# Editing a nanobody against a SUKH superfamily protein

The starting design is a 119-residue nanobody, modelled against a SUKH superfamily protein from Cytophagales.

Target sequence: MDKTWLEPWGVVSESQKAAIKNQLQAEITLYHPLFEEQLEPIGRSFASDDVLFLREGGKLAVVHLTWSGPGDDEYPLTEFFSTWSEFASKKMALDNLSY

Starting nanobody: QVQLAETGGGLVQPGGARTLSCAASESISSFDAMGWYRQAPGKPRELVAEILRDGTTFYGDSLKGRFTISRDNAANTVNLQMNNLAPEDTALYYCNADRFLRYGIHTYWGQGTQVTVSS

A model of the two together, with the target as the first chain:
Amino acid sequence: MDKTWLEPWGVVSESQKAAIKNQLQAEITLYHPLFEEQLEPIGRSFASDDVLFLREGGKLAVVHLTWSGPGDDEYPLTEFFSTWSEFASKKMALDNLSY
Amino acid sequence: QVQLAETGGGLVQPGGARTLSCAASESISSFDAMGWYRQAPGKPRELVAEILRDGTTFYGDSLKGRFTISRDNAANTVNLQMNNLAPEDTALYYCNADRFLRYGIHTYWGQGTQVTVSS
């Protein structure tokens, strides 16, 4: 995937992916919108606990991991984007401007 | 405050070799992973190599076979041996280190060292 990252967003390493997947599993519960979705972490903010996940069909989600125990139908807070362009303009660009 | 310091950058001729070193202000055994990233102008930062506490290594897809990451516990450094360098390897090379804590992933970055391969 040939994507352009803006600080503080960047690509996740293999060990970071593993840690993030484990933590996501710990936080996602039955009523969360992402329950049992197939998710691949592809990027993270290095200034927060936000992680960008690839969803089915090229869709995206930013999850604000809490790094604590199980969440609920609201937590971990999640933002949905249909395309890379939407994520880039509505989340990453704004985070970059305030960075 | 964890500090990472990269050394070994500079100008190198095509086909040449270079070893980058990353010295840490704390024991390198205290990190869950350490690694090297690079960023060429106008390109995204990309993973070059990563070494885990247990010695497991990962390499970027385009870099297999030419680059080797290793740990030197006596010197308290993580080293990147780069062989058969080409102009496309020109980049700012960053050392990083991760701690996987109960409350998050804490990532530390060095300031970067420039490697320039003349064409």

Numbering runs sequentially along each chain, without an antibody scheme. Target residues are always marked as such, and all others belong to the binder.

Two of the nanobody's binding loops, CDR2 and CDR3, sit against a target helix. In CDR2, Glu50 hydrogen-bonds to target Ser13 and Ser15, while Leu52 rests on target Ser15 and Phe58 on target Glu14. In CDR3, Asp98 hydrogen-bonds to target Gln16, Phe100 covers target Ser15 and Ala19, and Ile105 nestles among target Gln16, Ala19, Ile20, Arg44 and Trp67. Thr107 hydrogen-bonds to target Arg44 and joins framework Trp109 against target Phe46.

Every structure and outcome here comes from computation, not from an assay.

## Mutant 1

Problem: Does threonine in place of Asp98 leave the target bound more firmly?

Solution: No, far less firmly, by prediction. Asp98 lies against target Gln16 and hydrogen-bonds to it, whereas the mutant cannot be placed reliably. Threonine, neutral and branched near the backbone, may be a poor substitute in these surroundings. The starting design remains the current lead.

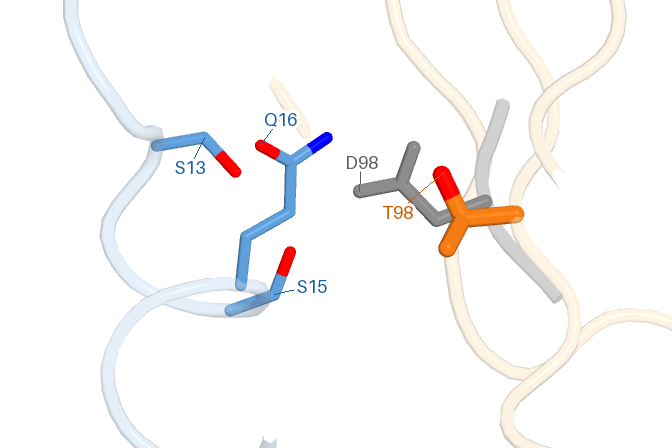
Threonine in place of Asp98 near target Ser13, Ser15 and Gln16, with the old side chain gray, the new one orange and target residues blue. Dashes in these pictures mark polar contacts in a single prediction; some don't hold up in repeat predictions, and the text doesn't count them.

## Mutant 2

Problem: Does the nanobody bind better with alanine in place of Arg102 and glutamate in place of Gly104?

Solution: No, predicted binding is far worse. Both original residues only graze target Trp67, so lost contacts hardly explain why no dependable pose emerges. CDR3 may need glycine's small size or flexibility, but the two edits are not separated.

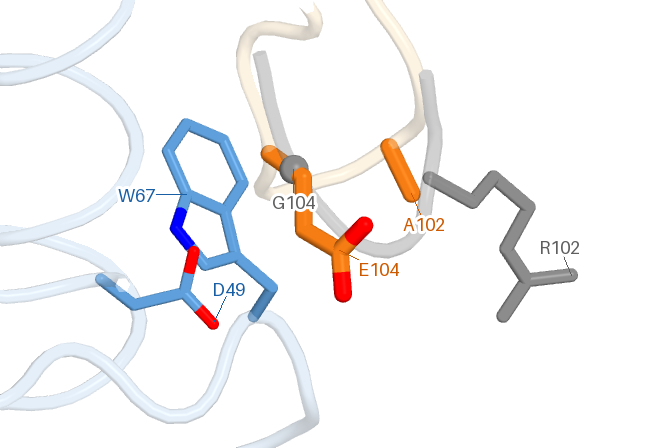
Alanine in place of Arg102 and glutamate in place of Gly104, overlaid on the earlier pose near target Asp49 and Trp67.

## Mutant 3

Problem: With serine in place of Glu50 and phenylalanine in place of Gly104, is binding tighter or looser than in the current lead?

Solution: Much looser, as modelled. Serine is probably too short to reproduce glutamate's hydrogen bonds to target Ser13 and Ser15, and phenylalanine puts a ring where there was no side chain. Either could explain the lack of a clear pose.

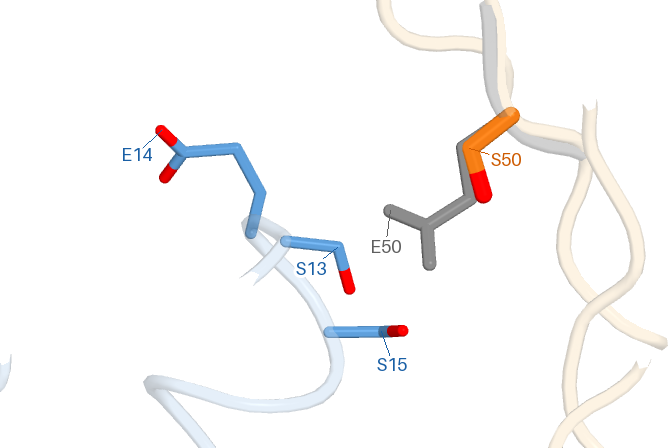
Serine in place of Glu50, overlaid on the earlier pose near target Ser13, Glu14 and Ser15.

## Mutant 4

Problem: What happens to binding with glycine in place of Ala33 and glutamine in place of Gly104?

Solution: It is predicted to deteriorate sharply. Ala33, in CDR1, only brushes target Ser15, as Gly104 does target Trp67, yet the mutant has no convincing pose. Suspicion grows around Gly104, although a new glycine could also loosen CDR1.

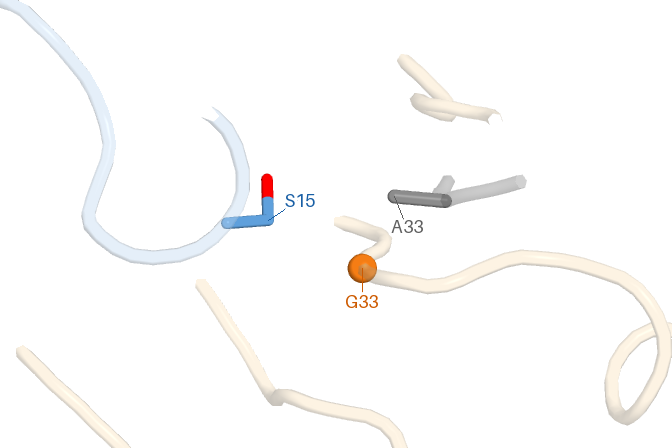
Glycine in place of Ala33, beside target Ser15.

## Mutant 5

Problem: Do histidine in place of Phe58 and asparagine in place of Tyr103 affect binding?

Solution: They seem to: predicted binding improves. His58 rests on target Glu14 as phenylalanine did, Asn103 stays at the fringe of target Trp67, and framework Leu47 gains contact with target Ser13. A polar ring may suit the acidic glutamate better, but neither edit can be credited alone. Both carry forward in the new lead.

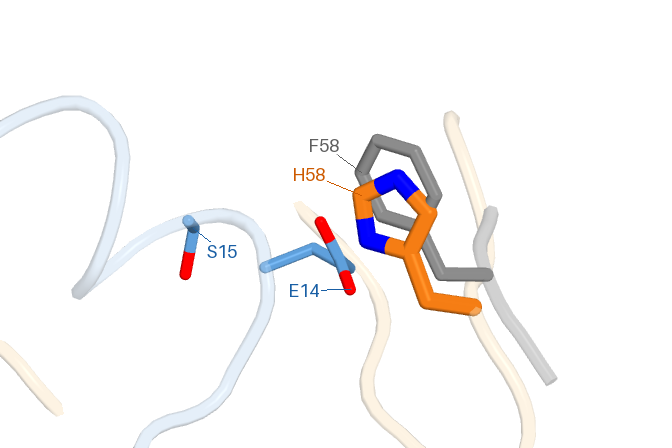
Histidine in place of Phe58, near target Glu14 and Ser15.

## Mutant 6

Problem: Do glutamate in place of Asp98 and phenylalanine in place of Ile105 hold the target more firmly than the current lead does?

Solution: No, the computed hold is far weaker. Glutamate keeps the charge, but its extra length may misalign the hydrogen bond to target Gln16. Phenylalanine may crowd the space between the target helix and target Trp67. Without a trustworthy pose, both remain guesses.

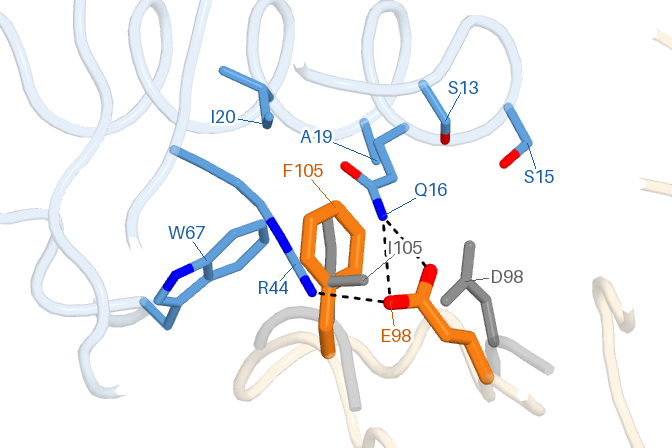
Glutamate in place of Asp98 and phenylalanine in place of Ile105, near target Gln16, Ala19, Ile20, Arg44 and Trp67.

## Mutant 7

Problem: Does the nanobody bind better with valine in place of Ile105?

Solution: No, predicted binding is about the same. One carbon smaller, valine loses touch with target Gln16, Ala19 and Ile20, but still meets target Arg44 and Trp67 and keeps the backbone hydrogen bond to that arginine. New contacts, Pro44 with target Thr4 and Asp98 packing against target Gln16, may compensate. The current lead keeps Ile105.

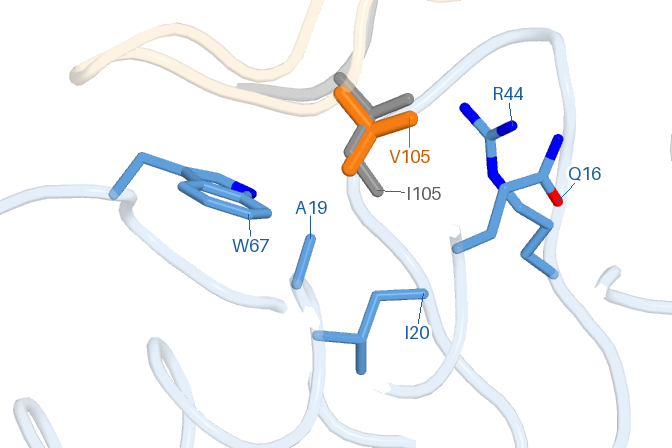
Valine in place of Ile105, among target Gln16, Ala19, Ile20, Arg44 and Trp67.

## Mutant 8

Problem: Is binding tighter or looser with glutamine in place of Glu50 and valine in place of Gly104?

Solution: Far looser, in the prediction. In the current lead, Glu50 hydrogen-bonds to target Ser13 and Ser15 and to the backbone of target Glu14 and Ser15. A negative charge generally suits the start of a helix, so neutral glutamine may serve less well. The Gly104 edit could equally account for the unresolved pose.

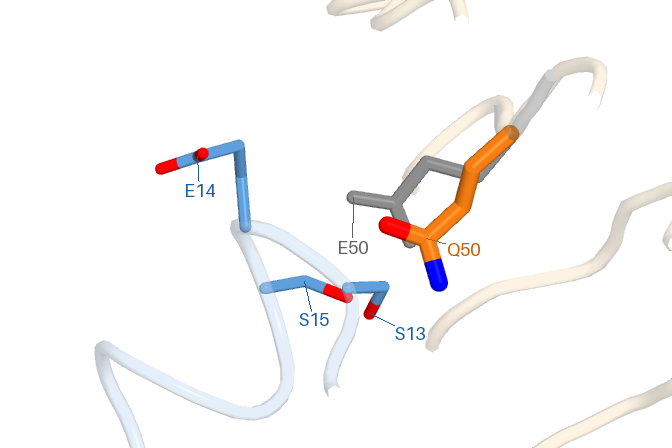
Glutamine in place of Glu50, overlaid on the earlier pose near target Ser13, Glu14 and Ser15.

## Mutant 9

Problem: What happens to binding when the nanobody carries leucine in place of Asp98?

Solution: It is expected to deteriorate greatly. Leucine resembles aspartate in shape, but its side chain cannot hydrogen-bond to target Gln16, and no reliable pose is found. With its present neighbours, position 98 appears to depend on aspartate's polar chemistry.

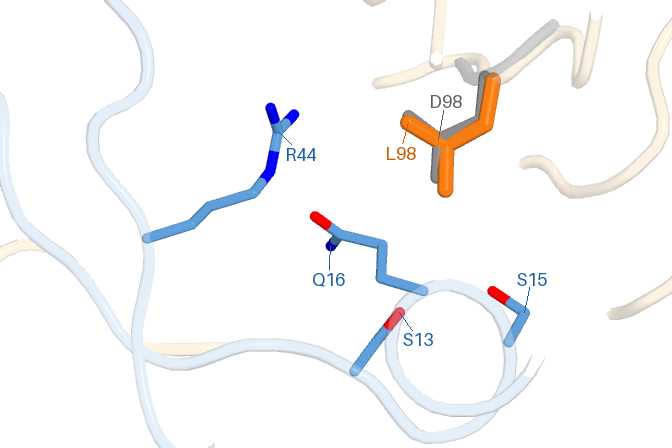
Leucine in place of Asp98, near target Ser13, Ser15, Gln16 and Arg44.

## Mutant 10

Problem: Do glycine in place of Glu50 and asparagine in place of Asp98 affect binding?

Solution: They seem to: modelled binding weakens severely. Glycine removes the side chain that bonds to target Ser13 and Ser15. Asparagine could still bond to target Gln16, but lacks aspartate's charge. The mutant's placement is uncertain, and either loss may be responsible.

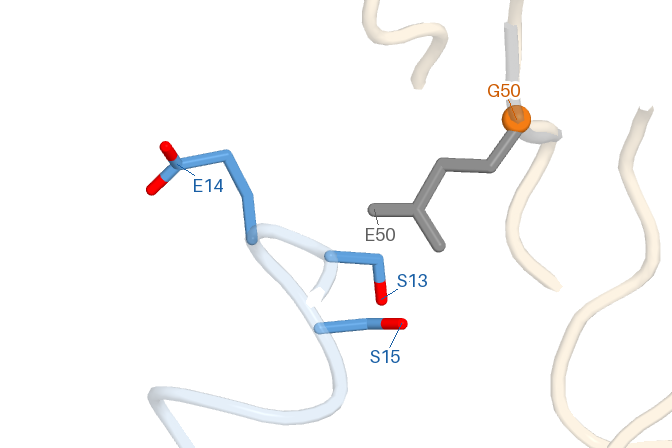
Glycine in place of Glu50, overlaid on the earlier pose near target Ser13, Glu14 and Ser15.

## Mutant 11

Problem: Is the target bound more firmly with phenylalanine in place of Asn103 and threonine in place of Gly104?

Solution: No, far less firmly, as computed. The original residues' faint contacts with target Trp67 do not explain the loss of a credible pose. Position 103 held an aromatic ring in the starting design, which makes the Gly104 edit the likelier cause.

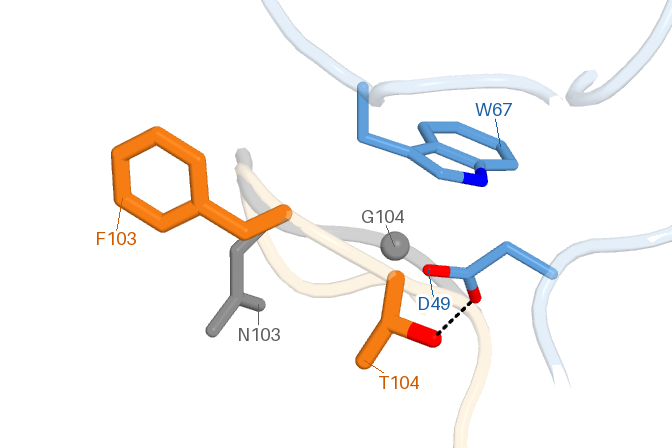
Phenylalanine in place of Asn103 and threonine in place of Gly104, near target Asp49 and Trp67.

## Mutant 12

Problem: Does the nanobody bind better with threonine in place of Asp98 and glutamine in place of Ile105?

Solution: No, it is predicted to bind far worse. Polar glutamine seems ill suited to isoleucine's place against target Ala19, Ile20 and Trp67. However, Thr98 alone upset the starting design and may be enough to leave this pose undefined.

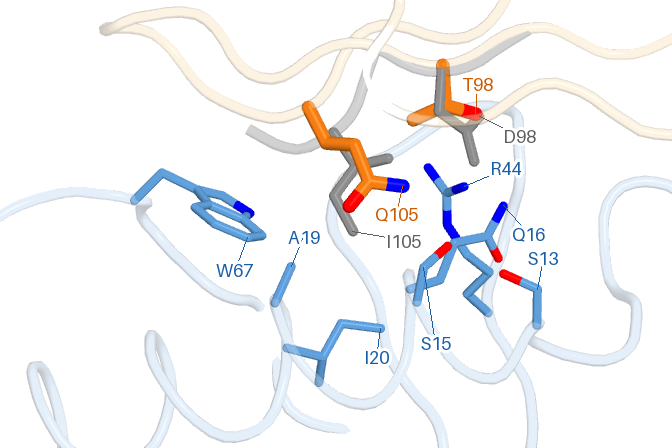
Threonine in place of Asp98 and glutamine in place of Ile105, overlaid on the earlier pose near target Gln16, Ala19, Ile20 and Trp67.

## Mutant 13

Problem: With tyrosine in place of His58 and leucine in place of Asp98, is binding tighter or looser?

Solution: Much looser, by prediction. His58 contacts target Glu14 and Asp98 bonds to target Gln16, while the mutant has no dependable arrangement. Leu98 alone did the same to this lead in mutant 9, so little can be learned about tyrosine.

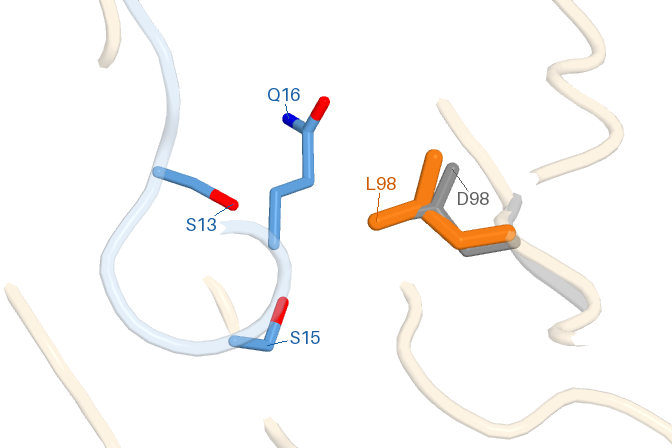
Leucine in place of Asp98, near target Ser13, Ser15 and Gln16.

## Mutant 14

Problem: What happens to binding with isoleucine in place of Asn96 and serine in place of Arg102?

Solution: It is predicted to improve. Before and after, position 96 only skims target Gln16 and position 102 target Trp67. The gain appears elsewhere, as framework Tyr37 hydrogen-bonds to the backbone of target Val11. The edits may subtly reseat the nanobody, though their separate roles are unknown. Both join the current lead.

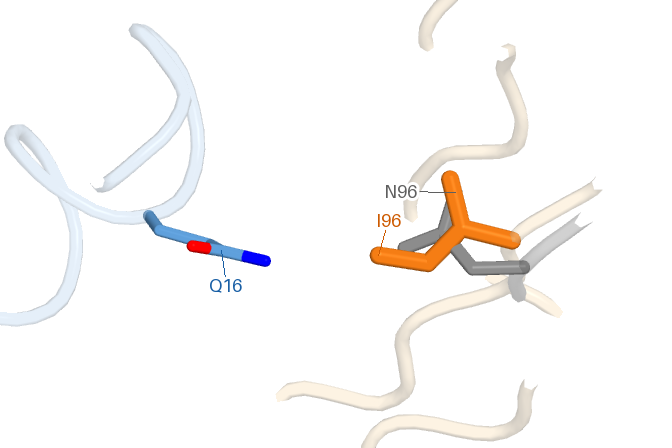
Isoleucine in place of Asn96, beside target Gln16.

## Mutant 15

Problem: Do isoleucine in place of Leu101 and serine in place of Thr107 affect binding?

Solution: They seem to: computed binding weakens. Ser107 keeps the hydrogen bond to target Arg44 and the contact with target Phe46, and position 101 still hardly reaches target Trp67, so the contacts offer no explanation. Both edits alter branching near the backbone, which might shift the loop's preferred shape. Neither is kept.

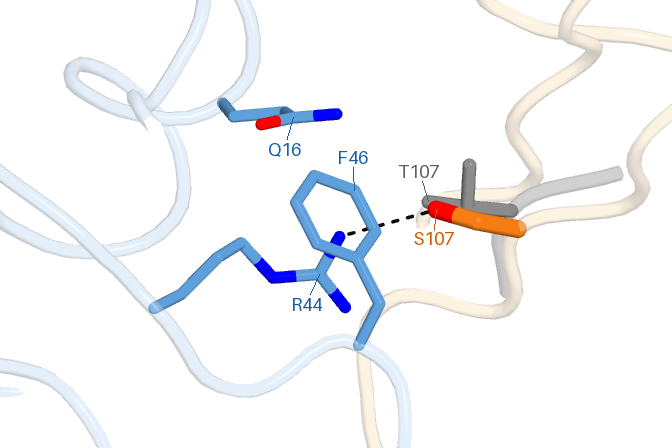
Serine in place of Thr107, near target Gln16, Arg44 and Phe46.

## Mutant 16

Problem: Does leucine in place of Asp98 leave the target bound more firmly than the current lead does?

Solution: Yes, more firmly, as modelled. Leu98 gives up the hydrogen bond to target Gln16 but still lies against it. Tyr37 now bonds to that glutamine and also meets target Phe46, while Ile105 stops packing against target Gln16 and Arg44.

The same edit fared very badly in mutant 9, and only Ile96 and Ser102 distinguish the two. Perhaps that pair lets Tyr37 take over as the glutamine's polar partner, leaving position 98 free to be hydrophobic. Leu98 carries forward.

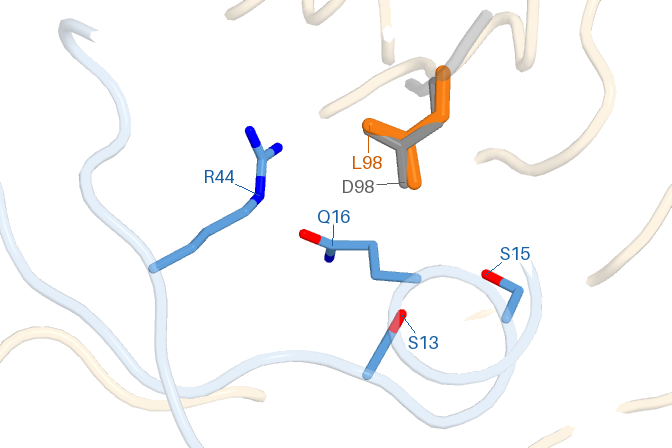
Leucine in place of Asp98, near target Ser13, Ser15, Gln16 and Arg44.

## Mutant 17

Problem: Does the nanobody bind better with glutamine in place of Phe100 and valine in place of Gly104?

Solution: No, predicted binding is far worse. Flexible, polar glutamine probably covers target Ser15 and Ala19 less well than a flat ring does. Because Gly104 changes too, the absence of a clear pose cannot be pinned on position 100.

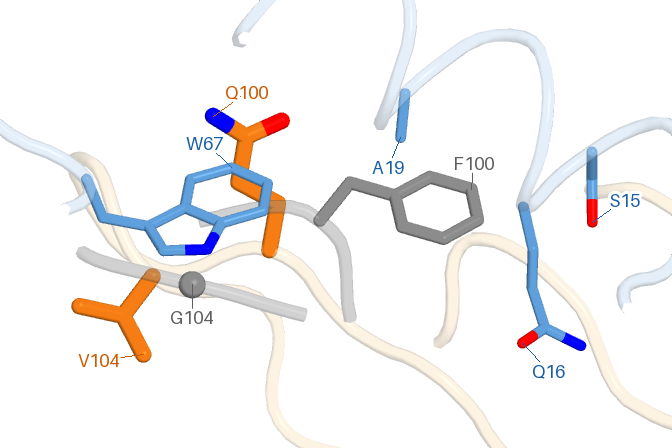
Glutamine in place of Phe100 and valine in place of Gly104, overlaid on the earlier pose near target Ser15, Gln16, Ala19 and Trp67.

## Mutant 18

Problem: Is binding tighter or looser with tryptophan in place of Gly104?

Solution: Far looser, as computed. Glycine scarcely contacts target Trp67, yet this edit alone leaves no reliable pose. Together with the other Gly104 mutants, it suggests that the loop needs either very little bulk here or a backbone bend that glycine adopts most easily. The current lead stands.

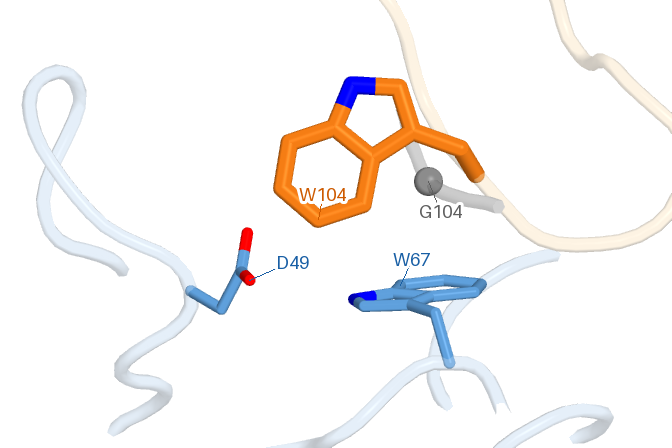
Tryptophan in place of Gly104, near target Asp49 and Trp67.

## The overall best design

Mutant 16 is the best design, carrying His58, Ile96, Leu98, Ser102 and Asn103. It is predicted to bind far better than the start, with moderate confidence in its modelled interface.

Final sequence: QVQLAETGGGLVQPGGARTLSCAASESISSFDAMGWYRQAPGKPRELVAEILRDGTTHYGDSLKGRFTISRDNAANTVNLQMNNLAPEDTALYYCIALRFLSNGIHTYWGQGTQVTVSS

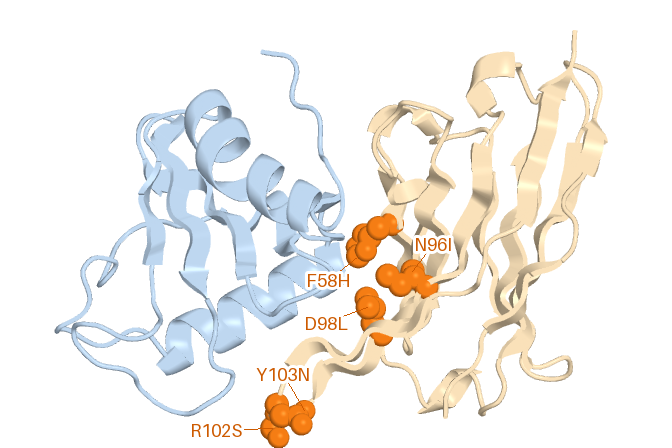
The whole final complex, with the target pale blue, the binder pale orange and side chains that differ from the start as orange spheres.

## What this target wants from a binder

The predictions favor polar anchoring at the start of the target helix and hydrophobic cover along it. Acidic Glu50 bonds to target Ser13, Glu14 and Ser15, flanked by Leu47, Leu52 and the ring of His58. Aromatic Phe100 covers target Ser15 and Ala19. Position 105 suits a branched aliphatic side chain against target Trp67, with isoleucine and valine about equal. Thr107 offers a hydroxyl to target Arg44.

The framework contributes too. Tyr37 and Trp109 lie against target Phe46, Pro44 rests on target Trp5, and Arg45 forms a salt bridge with target Glu7.

Target Gln16 appears to want a hydrogen-bond partner. The predictions favor aspartate at binder position 98 in the earlier designs, but leucine once Ile96 and Ser102 are present, with Tyr37 supplying the bond.

They disfavor every mutant that replaces Gly104, although only tryptophan is tested alone. Replacing Glu50 or Phe100, putting phenylalanine or glutamine at 105, and combining Ile101 with Ser107 also look best avoided, with the caution that this evidence comes entirely from paired edits.